Designing a minibinder against bacterial peptide deformylase

The target was bacterial peptide deformylase.

Target sequence: MILPVVKYGHPMLRQKGARIEKITPAVKKLIDDMLETMHAAAGVGLAAQQVGHALQLTVIDVRESKDRPSTLELKGKPAEVAGFMPLVLMNPEITPVGKPVAGAEGCLSFPEIYADIVRPESVDVVGMNEKGERIEFRCGGLLARAVQHERDHLRGILFIDRMSAETKKELKPPLDRLQTATKAALKKQDE

Starting binder sequence: MAEEIKREMYRKFKRYIIYGNYKGAKEELKKMKKFAEKHGIDLESVKLPQDKKSIKEYEKELDKR

Computed backbone of the complex, before any changes:
Amino acid sequence: MILPVVKYGHPMLRQKGARIEKITPAVKKLIDDMLETMHAAAGVGLAAQQVGHALQLTVIDVRESKDRPSTLELKGKPAEVAGFMPLVLMNPEITPVGKPVAGAEGCLSFPEIYADIVRPESVDVVGMNEKGERIEFRCGGLLARAVQHERDHLRGILFIDRMSAETKKELKPPLDRLQTATKAALKKQDE
Amino acid sequence: MAEEIKREMYRKFKRYIIYGNYKGAKEELKKMKKFAEKHGIDLESVKLPQDKKSIKEYEKELDKR
């Protein structure tokens, strides 16, 4: 099922996610719906908060992003990114690896808003997959950026929080319009 | 309503561009052109305040790929 993606101004985007301890039928359905929602929107990542759930759950798929490459290491050895996608990641913990690099980011909750964001070029990741198994990997490039972006969502942190002061100033008008539109839409739903 | 549908197609196209999926961007552009032809829409008339490039400029860049 395609789920509604909440937009900036919606209070769910600031909610910290609860840990997922068990892969219940409800969690399995949410994973499937999030994957369908992300793919239909041409997104590379989606967090549970964006679809109205305060859970430490994200889905990522960079398999088709061939013009913005990723790297993957499993047990210290290079591995194929495509075979690791789609990535279902719960309760993630990340550790920065390597230097900060700027890169363009967008977000399905911020339509038509894009900015360069500085993040570590690679990260070490530990989490749980859709089978309830512990997974551990190192990733770089677009995948590393996506993992960091999505983990921020699970903590109620948005990519606009990481913009430079100059970028925040330039983007303030469209961000304010989006927030106002979202709050107005929420008010109509409550009527 | 028609403008909102057209805008969502452009948003998807832009996401393909930003995330480095140029194959997806080309496919979405074909869909945008077919939709525009069917509904008498001039794609070059779409104004997007944060985007300095036209659809035609994006197409030229994609063709170089």

All structures and binding outcomes here were computed from modeled target–binder complexes, not measured.

1. In silico, the binder substitutions Met1→Ser, Glu37→Lys and Gln50→Asn improved affinity over the starting design. Positions 1 and 37 had no lasting target contact before or after. In a binder loop, Gln50 had only grazed target Glu112, whereas the shorter Asn50 hydrogen-bonded to its backbone and packed against target Pro174. Binder Pro49 also settled against Glu112. Asn50 was thus a plausible contributor, though it was not tested alone. This became the working design.

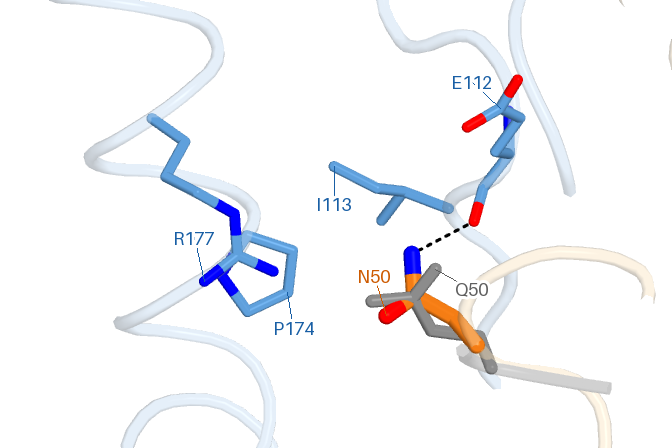
Gln50→Asn near target Glu112, Ile113, Pro174 and Arg177, with the old side chain gray, the new one orange and target residues blue. These views use one predicted model apiece and draw its polar contacts as dashes; the discussion ignores those that don't recur across predictions.

2. With Arg11→Tyr, the binder's predicted hold on the target stayed about the same. In helix 1, tyrosine kept arginine's packing against target Pro111 and Glu112, but the salt bridges from binder positions 7 and 11 to Glu112 disappeared. New contacts, from binder Pro49 to target Pro174 and binder Asn50 to the target Tyr114 backbone, may have compensated. The substitution was not kept.

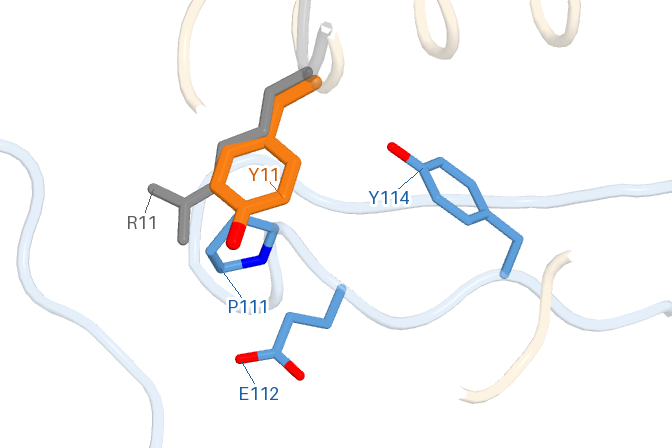
Arg11→Tyr beside target Pro111, Glu112 and Tyr114.

3. The predicted change in binding for Tyr16→Val, Ile18→Leu and Gly20→Leu was a large decrease. No reliable bound arrangement emerged. In the working design, Tyr16 rested on target Ala42, Ile18 on target Tyr114, and Gly20 made backbone hydrogen bonds with target Lys66 and Asp67. Leucine may have crowded that close backbone pairing, but the three effects could not be separated.

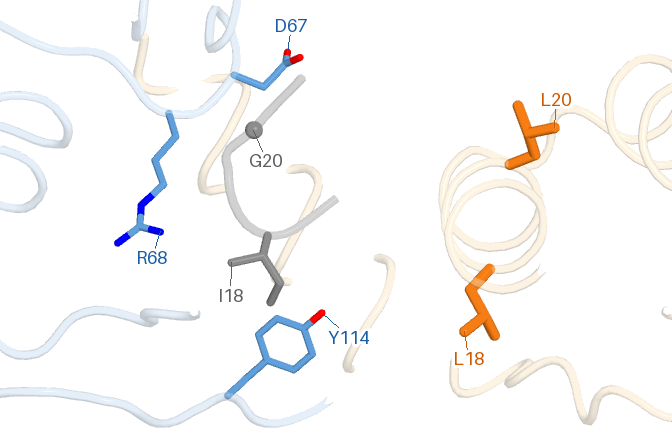
Gly20→Leu and Ile18→Leu, overlaid on the earlier design's pose, with target Asp67, Arg68 and Tyr114.

4. The variant carrying Lys12→Leu, Arg15→Glu and Tyr22→Leu was predicted to associate far less readily than the working design. Its position on the target was uncertain. Binder Lys12 and Arg15 had hydrogen-bonded to the backbones of target Ala40 and Ala41, respectively, and binder Tyr22 had lain against target Asp67. Neither leucine nor charged glutamate can donate a side-chain hydrogen bond, which may have mattered.

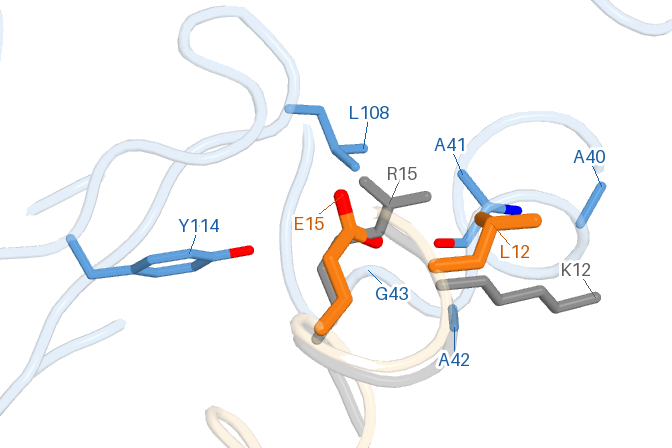
Lys12→Leu and Arg15→Glu, overlaid on the earlier design's pose, with target Ala40 to Gly43, Leu108 and Tyr114.

5. Arg15→Glu alone was strongly unfavorable for predicted binding. Again no dependable complex formed, so this substitution could have accounted for the preceding loss by itself. Arginine had bonded to the target Ala41 backbone and packed against target Leu108. A negative carboxylate probably sat poorly among backbone carbonyls and nonpolar side chains.

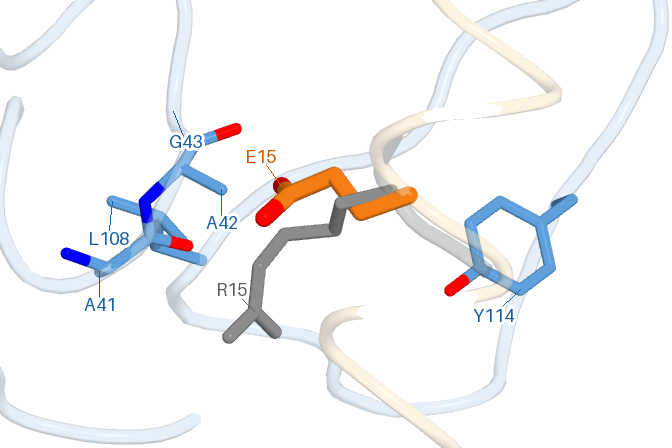
Arg15→Glu, overlaid on the earlier design's pose, with target Ala41 to Gly43, Leu108 and Tyr114.

6. Computed affinity declined sharply with Arg7→His, Tyr16→Val and Tyr19→Trp. The variant could not be placed with confidence. Binder Arg7 had formed a salt bridge with target Glu112, and binder Tyr16 had touched target Ala42. Binder Tyr19 had packed against target Val44 and hydrogen-bonded to the target Gly106 backbone. Tryptophan may have been too bulky there, although either other change could have contributed.

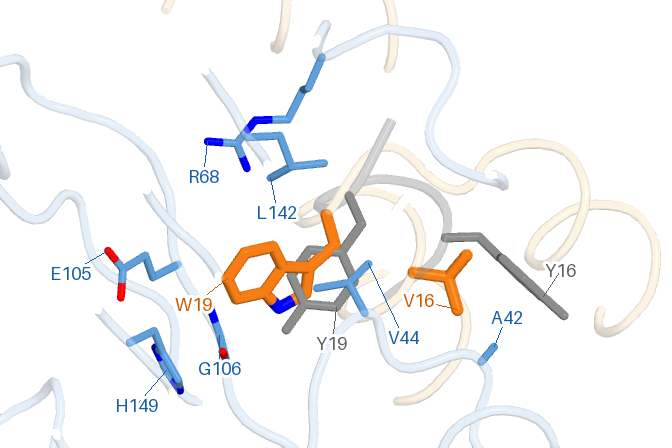
Tyr19→Trp and Tyr16→Val among target Ala42, Val44, Gly106, Leu142 and His149.

7. With Asn21→Tyr, the binder's hold was expected to loosen greatly. Asn21, in the loop between helices 1 and 2, had rested against target Glu64. A large ring may not have fitted this turn, but the variant gave no trustworthy complex in which to check that idea.

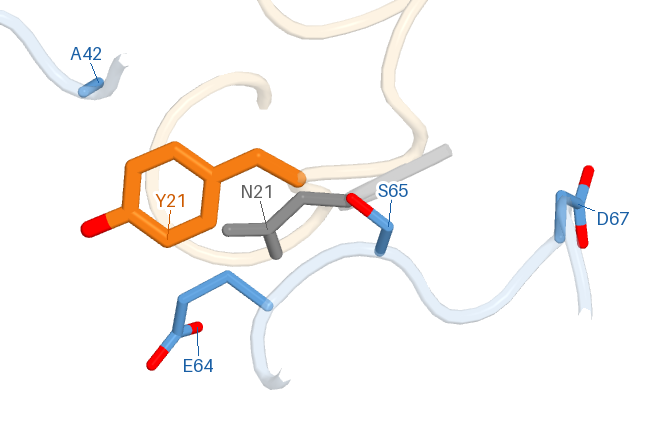
Asn21→Tyr near target Ala42, Glu64, Ser65 and Asp67.

8. For Arg11→Val, Tyr19→Lys and Asn21→Gln, the modeled result was a steep fall in binding. No clear binding mode was found. Valine could not reproduce Arg11's salt bridge to target Glu112, lysine offered no ring to target Val44, and glutamine lengthened the side chain beside target Glu64. Any of these might have been costly, and the working design remained design 1.

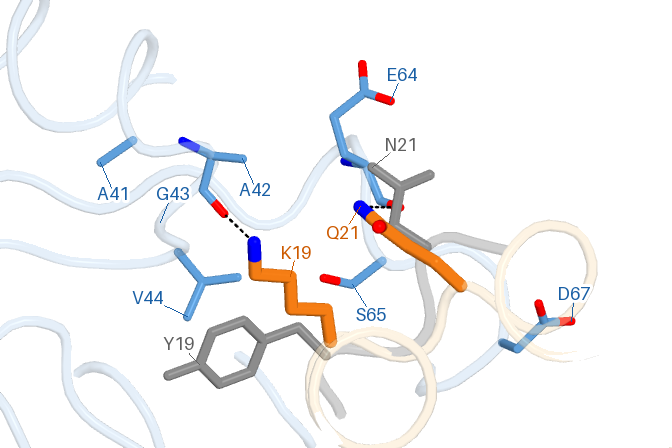
Tyr19→Lys and Asn21→Gln with target Ala41 to Val44, Glu64, Ser65 and Asp67.

9. The Arg15→His variant was predicted to associate more readily than the working design. Histidine gave up arginine's contacts with target Ala41 and Leu108 and packed against target Gly106 and Cys107. Binder Arg11 left target Glu112 and took over the hydrogen bond to the Ala41 backbone, while binder Tyr19 gained packing against target Glu105 and Gly106. The compact ring seemingly let helix 1 fit this stretch more closely. His15 was carried forward in the new working design.

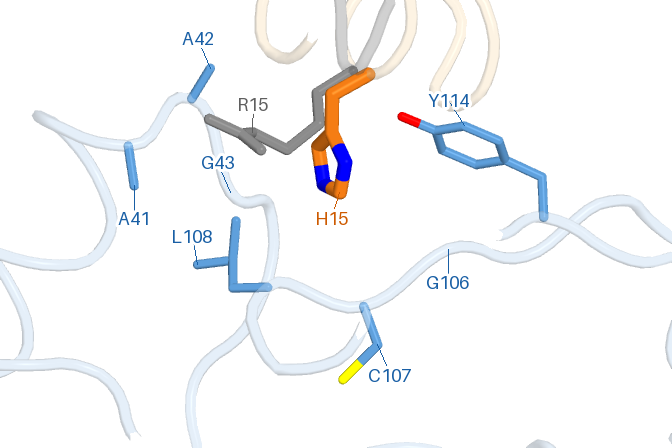
Arg15→His among target Ala41, Gly106, Cys107, Leu108 and Tyr114.

10. Glu28→Gln was unfavorable for predicted binding. Neither side chain at this helix 2 position made a persistent target contact, yet binder Asn50 lost its contacts with target Glu112 and Pro174. The contacts did not explain how removing the charge had that effect.

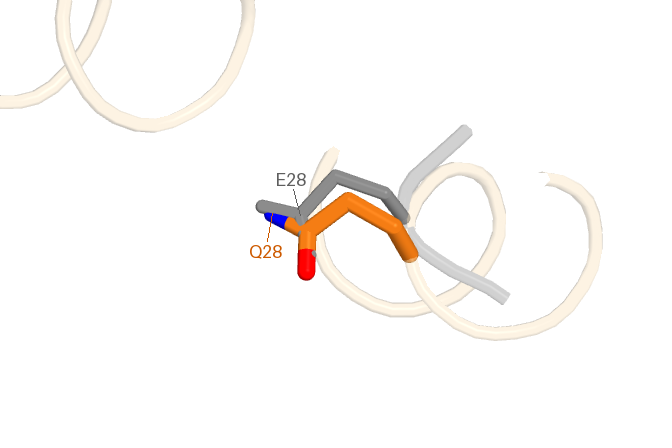
Glu28→Gln, with no target residue near enough to be drawn.

11. In silico, Arg11→Val, His15→Thr and Tyr16→Leu lowered affinity far below that of the working design. Leu16 still touched target Ala42, but Val11 lacked the bond to the target Ala41 backbone, and Thr15 hydrogen-bonded to target Tyr114 instead of packing against target Gly106 and Cys107. Binder Tyr19 also lost target Glu105. Together, the changes appeared to undo much of the fit gained in design 9.

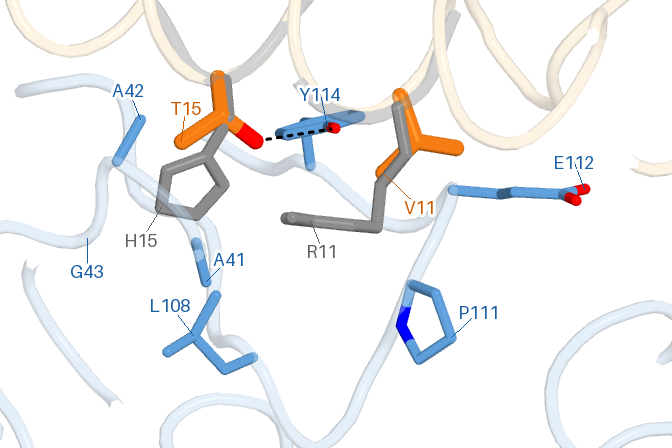
Arg11→Val and His15→Thr with target Ala41, Leu108, Pro111, Glu112 and Tyr114.

12. With Arg11→Val, Lys37→Glu and Asn50→Gln, the modeled hold loosened greatly. Val11 kept target Pro111 but lost the bond to target Ala41. Gln50 contacted target Tyr114 and Leu171 in place of Glu112 and Pro174, and position 37 stayed out of contact. Binder His15 and Tyr19 also lost some of their earlier packing. Because two substitutions from design 1 were reversed too, valine could not be singled out.

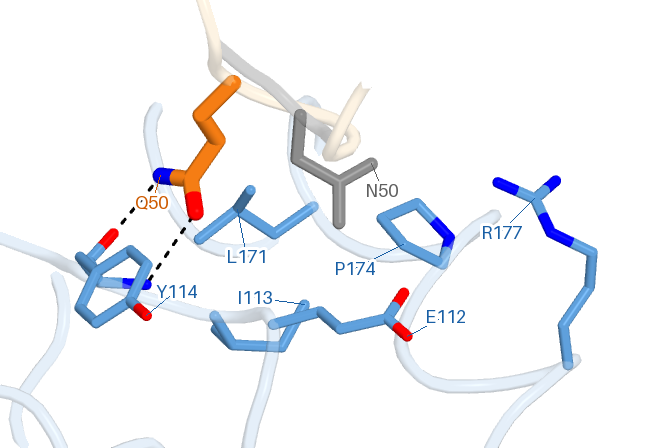
Asn50→Gln near target Glu112, Tyr114, Leu171 and Pro174.

13. The predicted effect of Ile18→Ser, Tyr19→Gln and Pro49→Ser was a large decrease in binding. No convincing complex was obtained. Binder Ile18 had packed against target Ala104, Glu105 and Tyr114, binder Tyr19 against target Val44, Glu105, Gly106 and Leu142, and binder Pro49 against target Glu112. The smaller, polar replacements probably removed too much nonpolar surface.

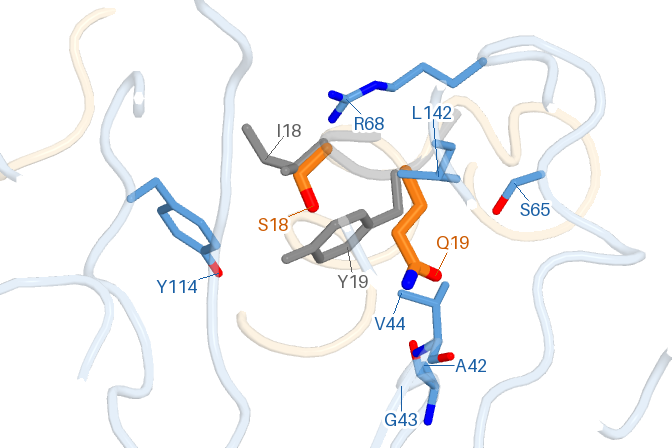
Tyr19→Gln and Ile18→Ser, overlaid on the earlier design's pose, with target Val44, Ser65, Arg68, Tyr114 and Leu142.

14. The Tyr19→Ile variant was expected to associate far less readily than the working design. Isoleucine kept the packing against target Val44 and the main-chain bond to target Ser65. It lost target Glu105, Gly106 and Leu142, including the hydrogen bond to the Gly106 backbone. Binder Arg11 and Lys12 also lost their bonds to the target backbone. This suggested that position 19 needed tyrosine's reach, ring or hydroxyl as well as nonpolar character.

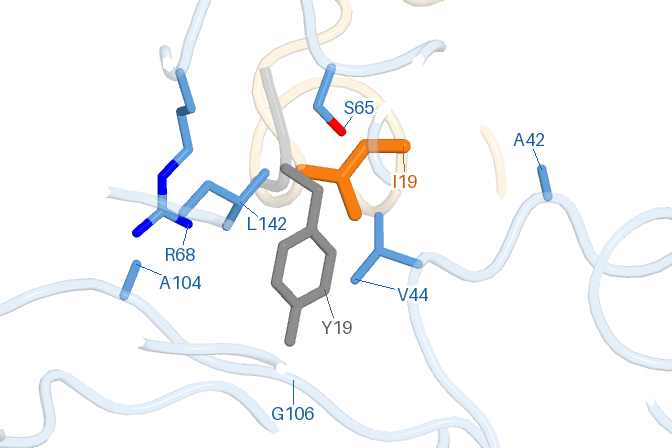
Tyr19→Ile among target Val44, Ser65, Ala104, Gly106 and Leu142.

15. Together, Tyr16→Met, Gly20→Ala and Pro49→Gln were unfavorable for predicted binding. Met16 retained target Ala42. Ala20 kept its backbone bond to target Lys66 and packed against target Asp67 and Arg68, but both it and binder Tyr22 lacked the earlier hydrogen bonds to Asp67. Gln49 came away from target Glu112, as did binder Asn50. Disturbance of either loop could have caused the decline.

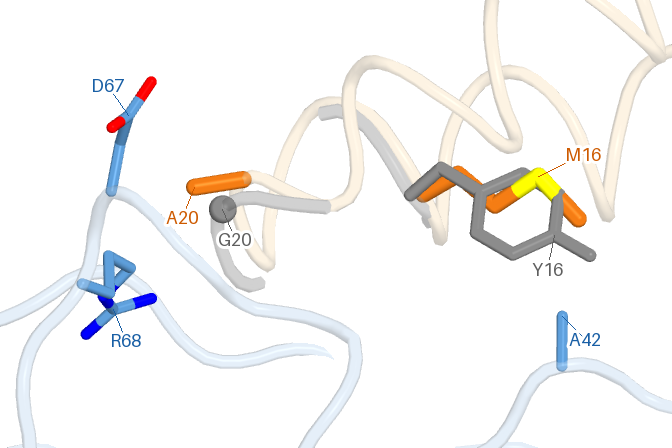
Gly20→Ala and Tyr16→Met beside target Ala42, Asp67 and Arg68.

16. Computed affinity dropped steeply with Lys14→Tyr. Both side chains packed against target Tyr114, so that contact alone did not explain the loss. Elsewhere, binder Lys12 lost target Ala42, binder His15 lost target Cys107, and binder Asn50 switched its hydrogen bond from target Glu112 to Tyr114. The bulkier ring may have shifted the binder's seating.

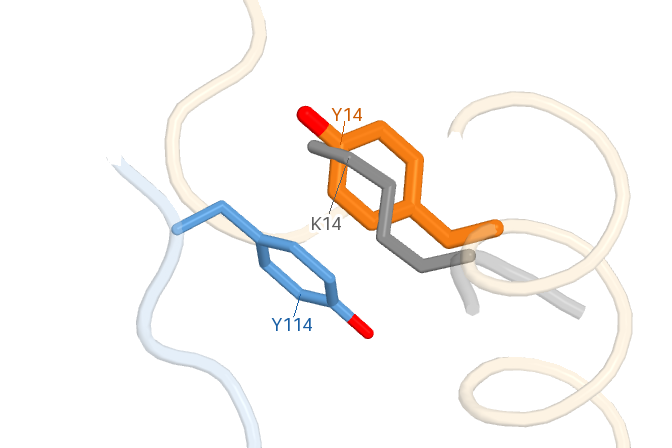
Lys14→Tyr beside target Tyr114.

17. With Arg11→Leu, Tyr19→Phe and Pro49→Val, the binder's hold was predicted to become much looser. Phe19 still packed against target Val44 and Gly106 but, lacking a hydroxyl, made no hydrogen bond to Gly106. Leu11 likewise lost the bond to target Ala41. Val49 touched target Glu112 and Pro174, while binder Asn50 lost both. Nonpolar packing apparently did not replace these hydrogen bonds, though no substitution was isolated.

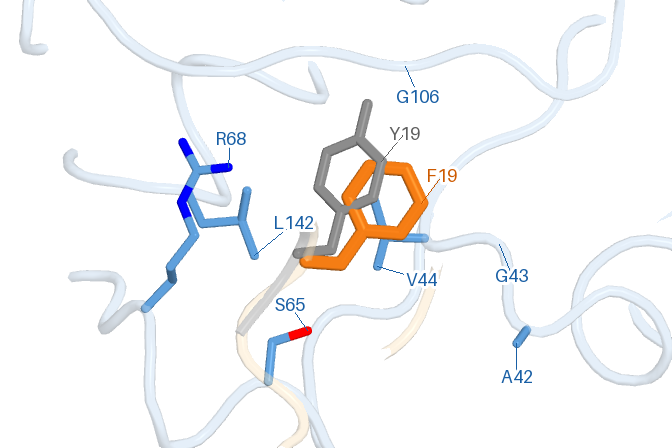
Tyr19→Phe among target Gly43, Val44, Ser65, Gly106 and Leu142.

18. For Arg7→Phe, Asn21→Asp and Tyr22→Gln, the computed change in binding was a large decrease. The bound geometry was unresolved. Phenylalanine could not keep the salt bridge to target Glu112, aspartate put a negative charge at the position that had touched target Glu64, and glutamine removed the ring beside target Asp67. A poorer match to these acidic residues was a plausible cause.

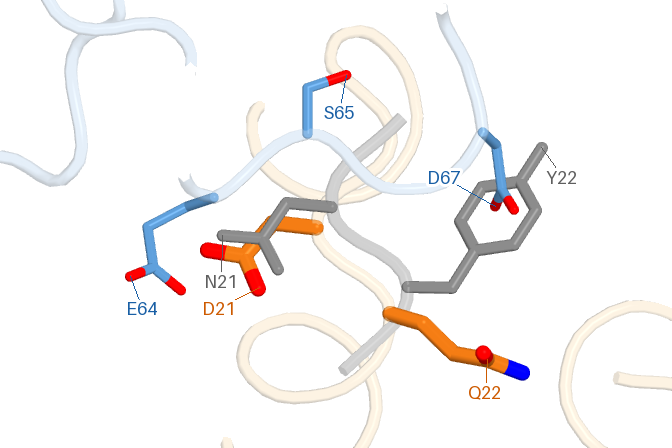
Asn21→Asp and Tyr22→Gln near target Glu64, Ser65 and Asp67.

The best design overall was design 9, which carried Met1→Ser, Arg15→His, Glu37→Lys and Gln50→Asn. It was predicted to bind far better than the starting design, and its interface was modeled with confidence.

Final binder sequence: SAEEIKREMYRKFKHYIIYGNYKGAKEELKKMKKFAKKHGIDLESVKLPNDKKSIKEYEKELDKR

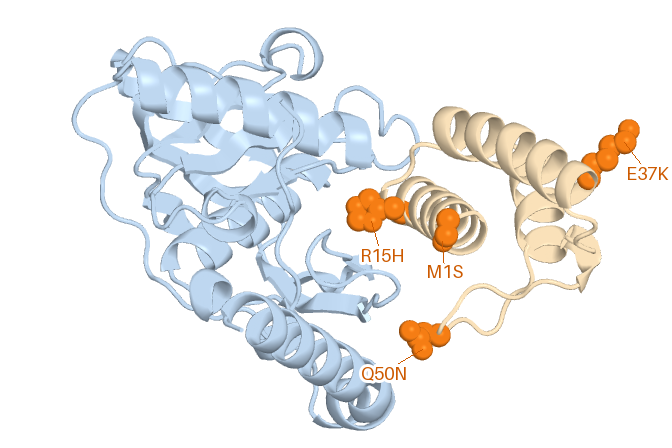
The whole final complex, with the target pale blue, the binder pale orange and side chains that differ from the start as orange spheres.

Against this target, the predictions favored an interface carried by binder helix 1 and the turn after it. Single substitutions gave the clearest guidance. Position 19 favored tyrosine, which packed against target Val44 and Leu142 and hydrogen-bonded to the target Gly106 backbone. Position 15 favored a compact histidine against target Gly106 and Cys107. Lysine at 14 and asparagine at 21 were each strongly preferred to tyrosine.

Other preferences rested on combined substitutions and were less certain. The predictions favored long, basic side chains at binder positions 7, 11 and 12, facing target Glu112 and the Ala40–Ala41 backbone, although tyrosine was tolerated at 11 before His15 was introduced. They also favored keeping binder Tyr16, Ile18 and Tyr22 for packing, glycine at 20 for backbone pairing with target Lys66 and Asp67, and binder Pro49 and Asn50 against target Glu112 and Pro174.

The predictions argued against glutamate at binder position 15, added aromatic bulk at 14 or 21, and replacing Tyr19. They also favored retaining binder Glu28, even though it made no lasting contact with the target.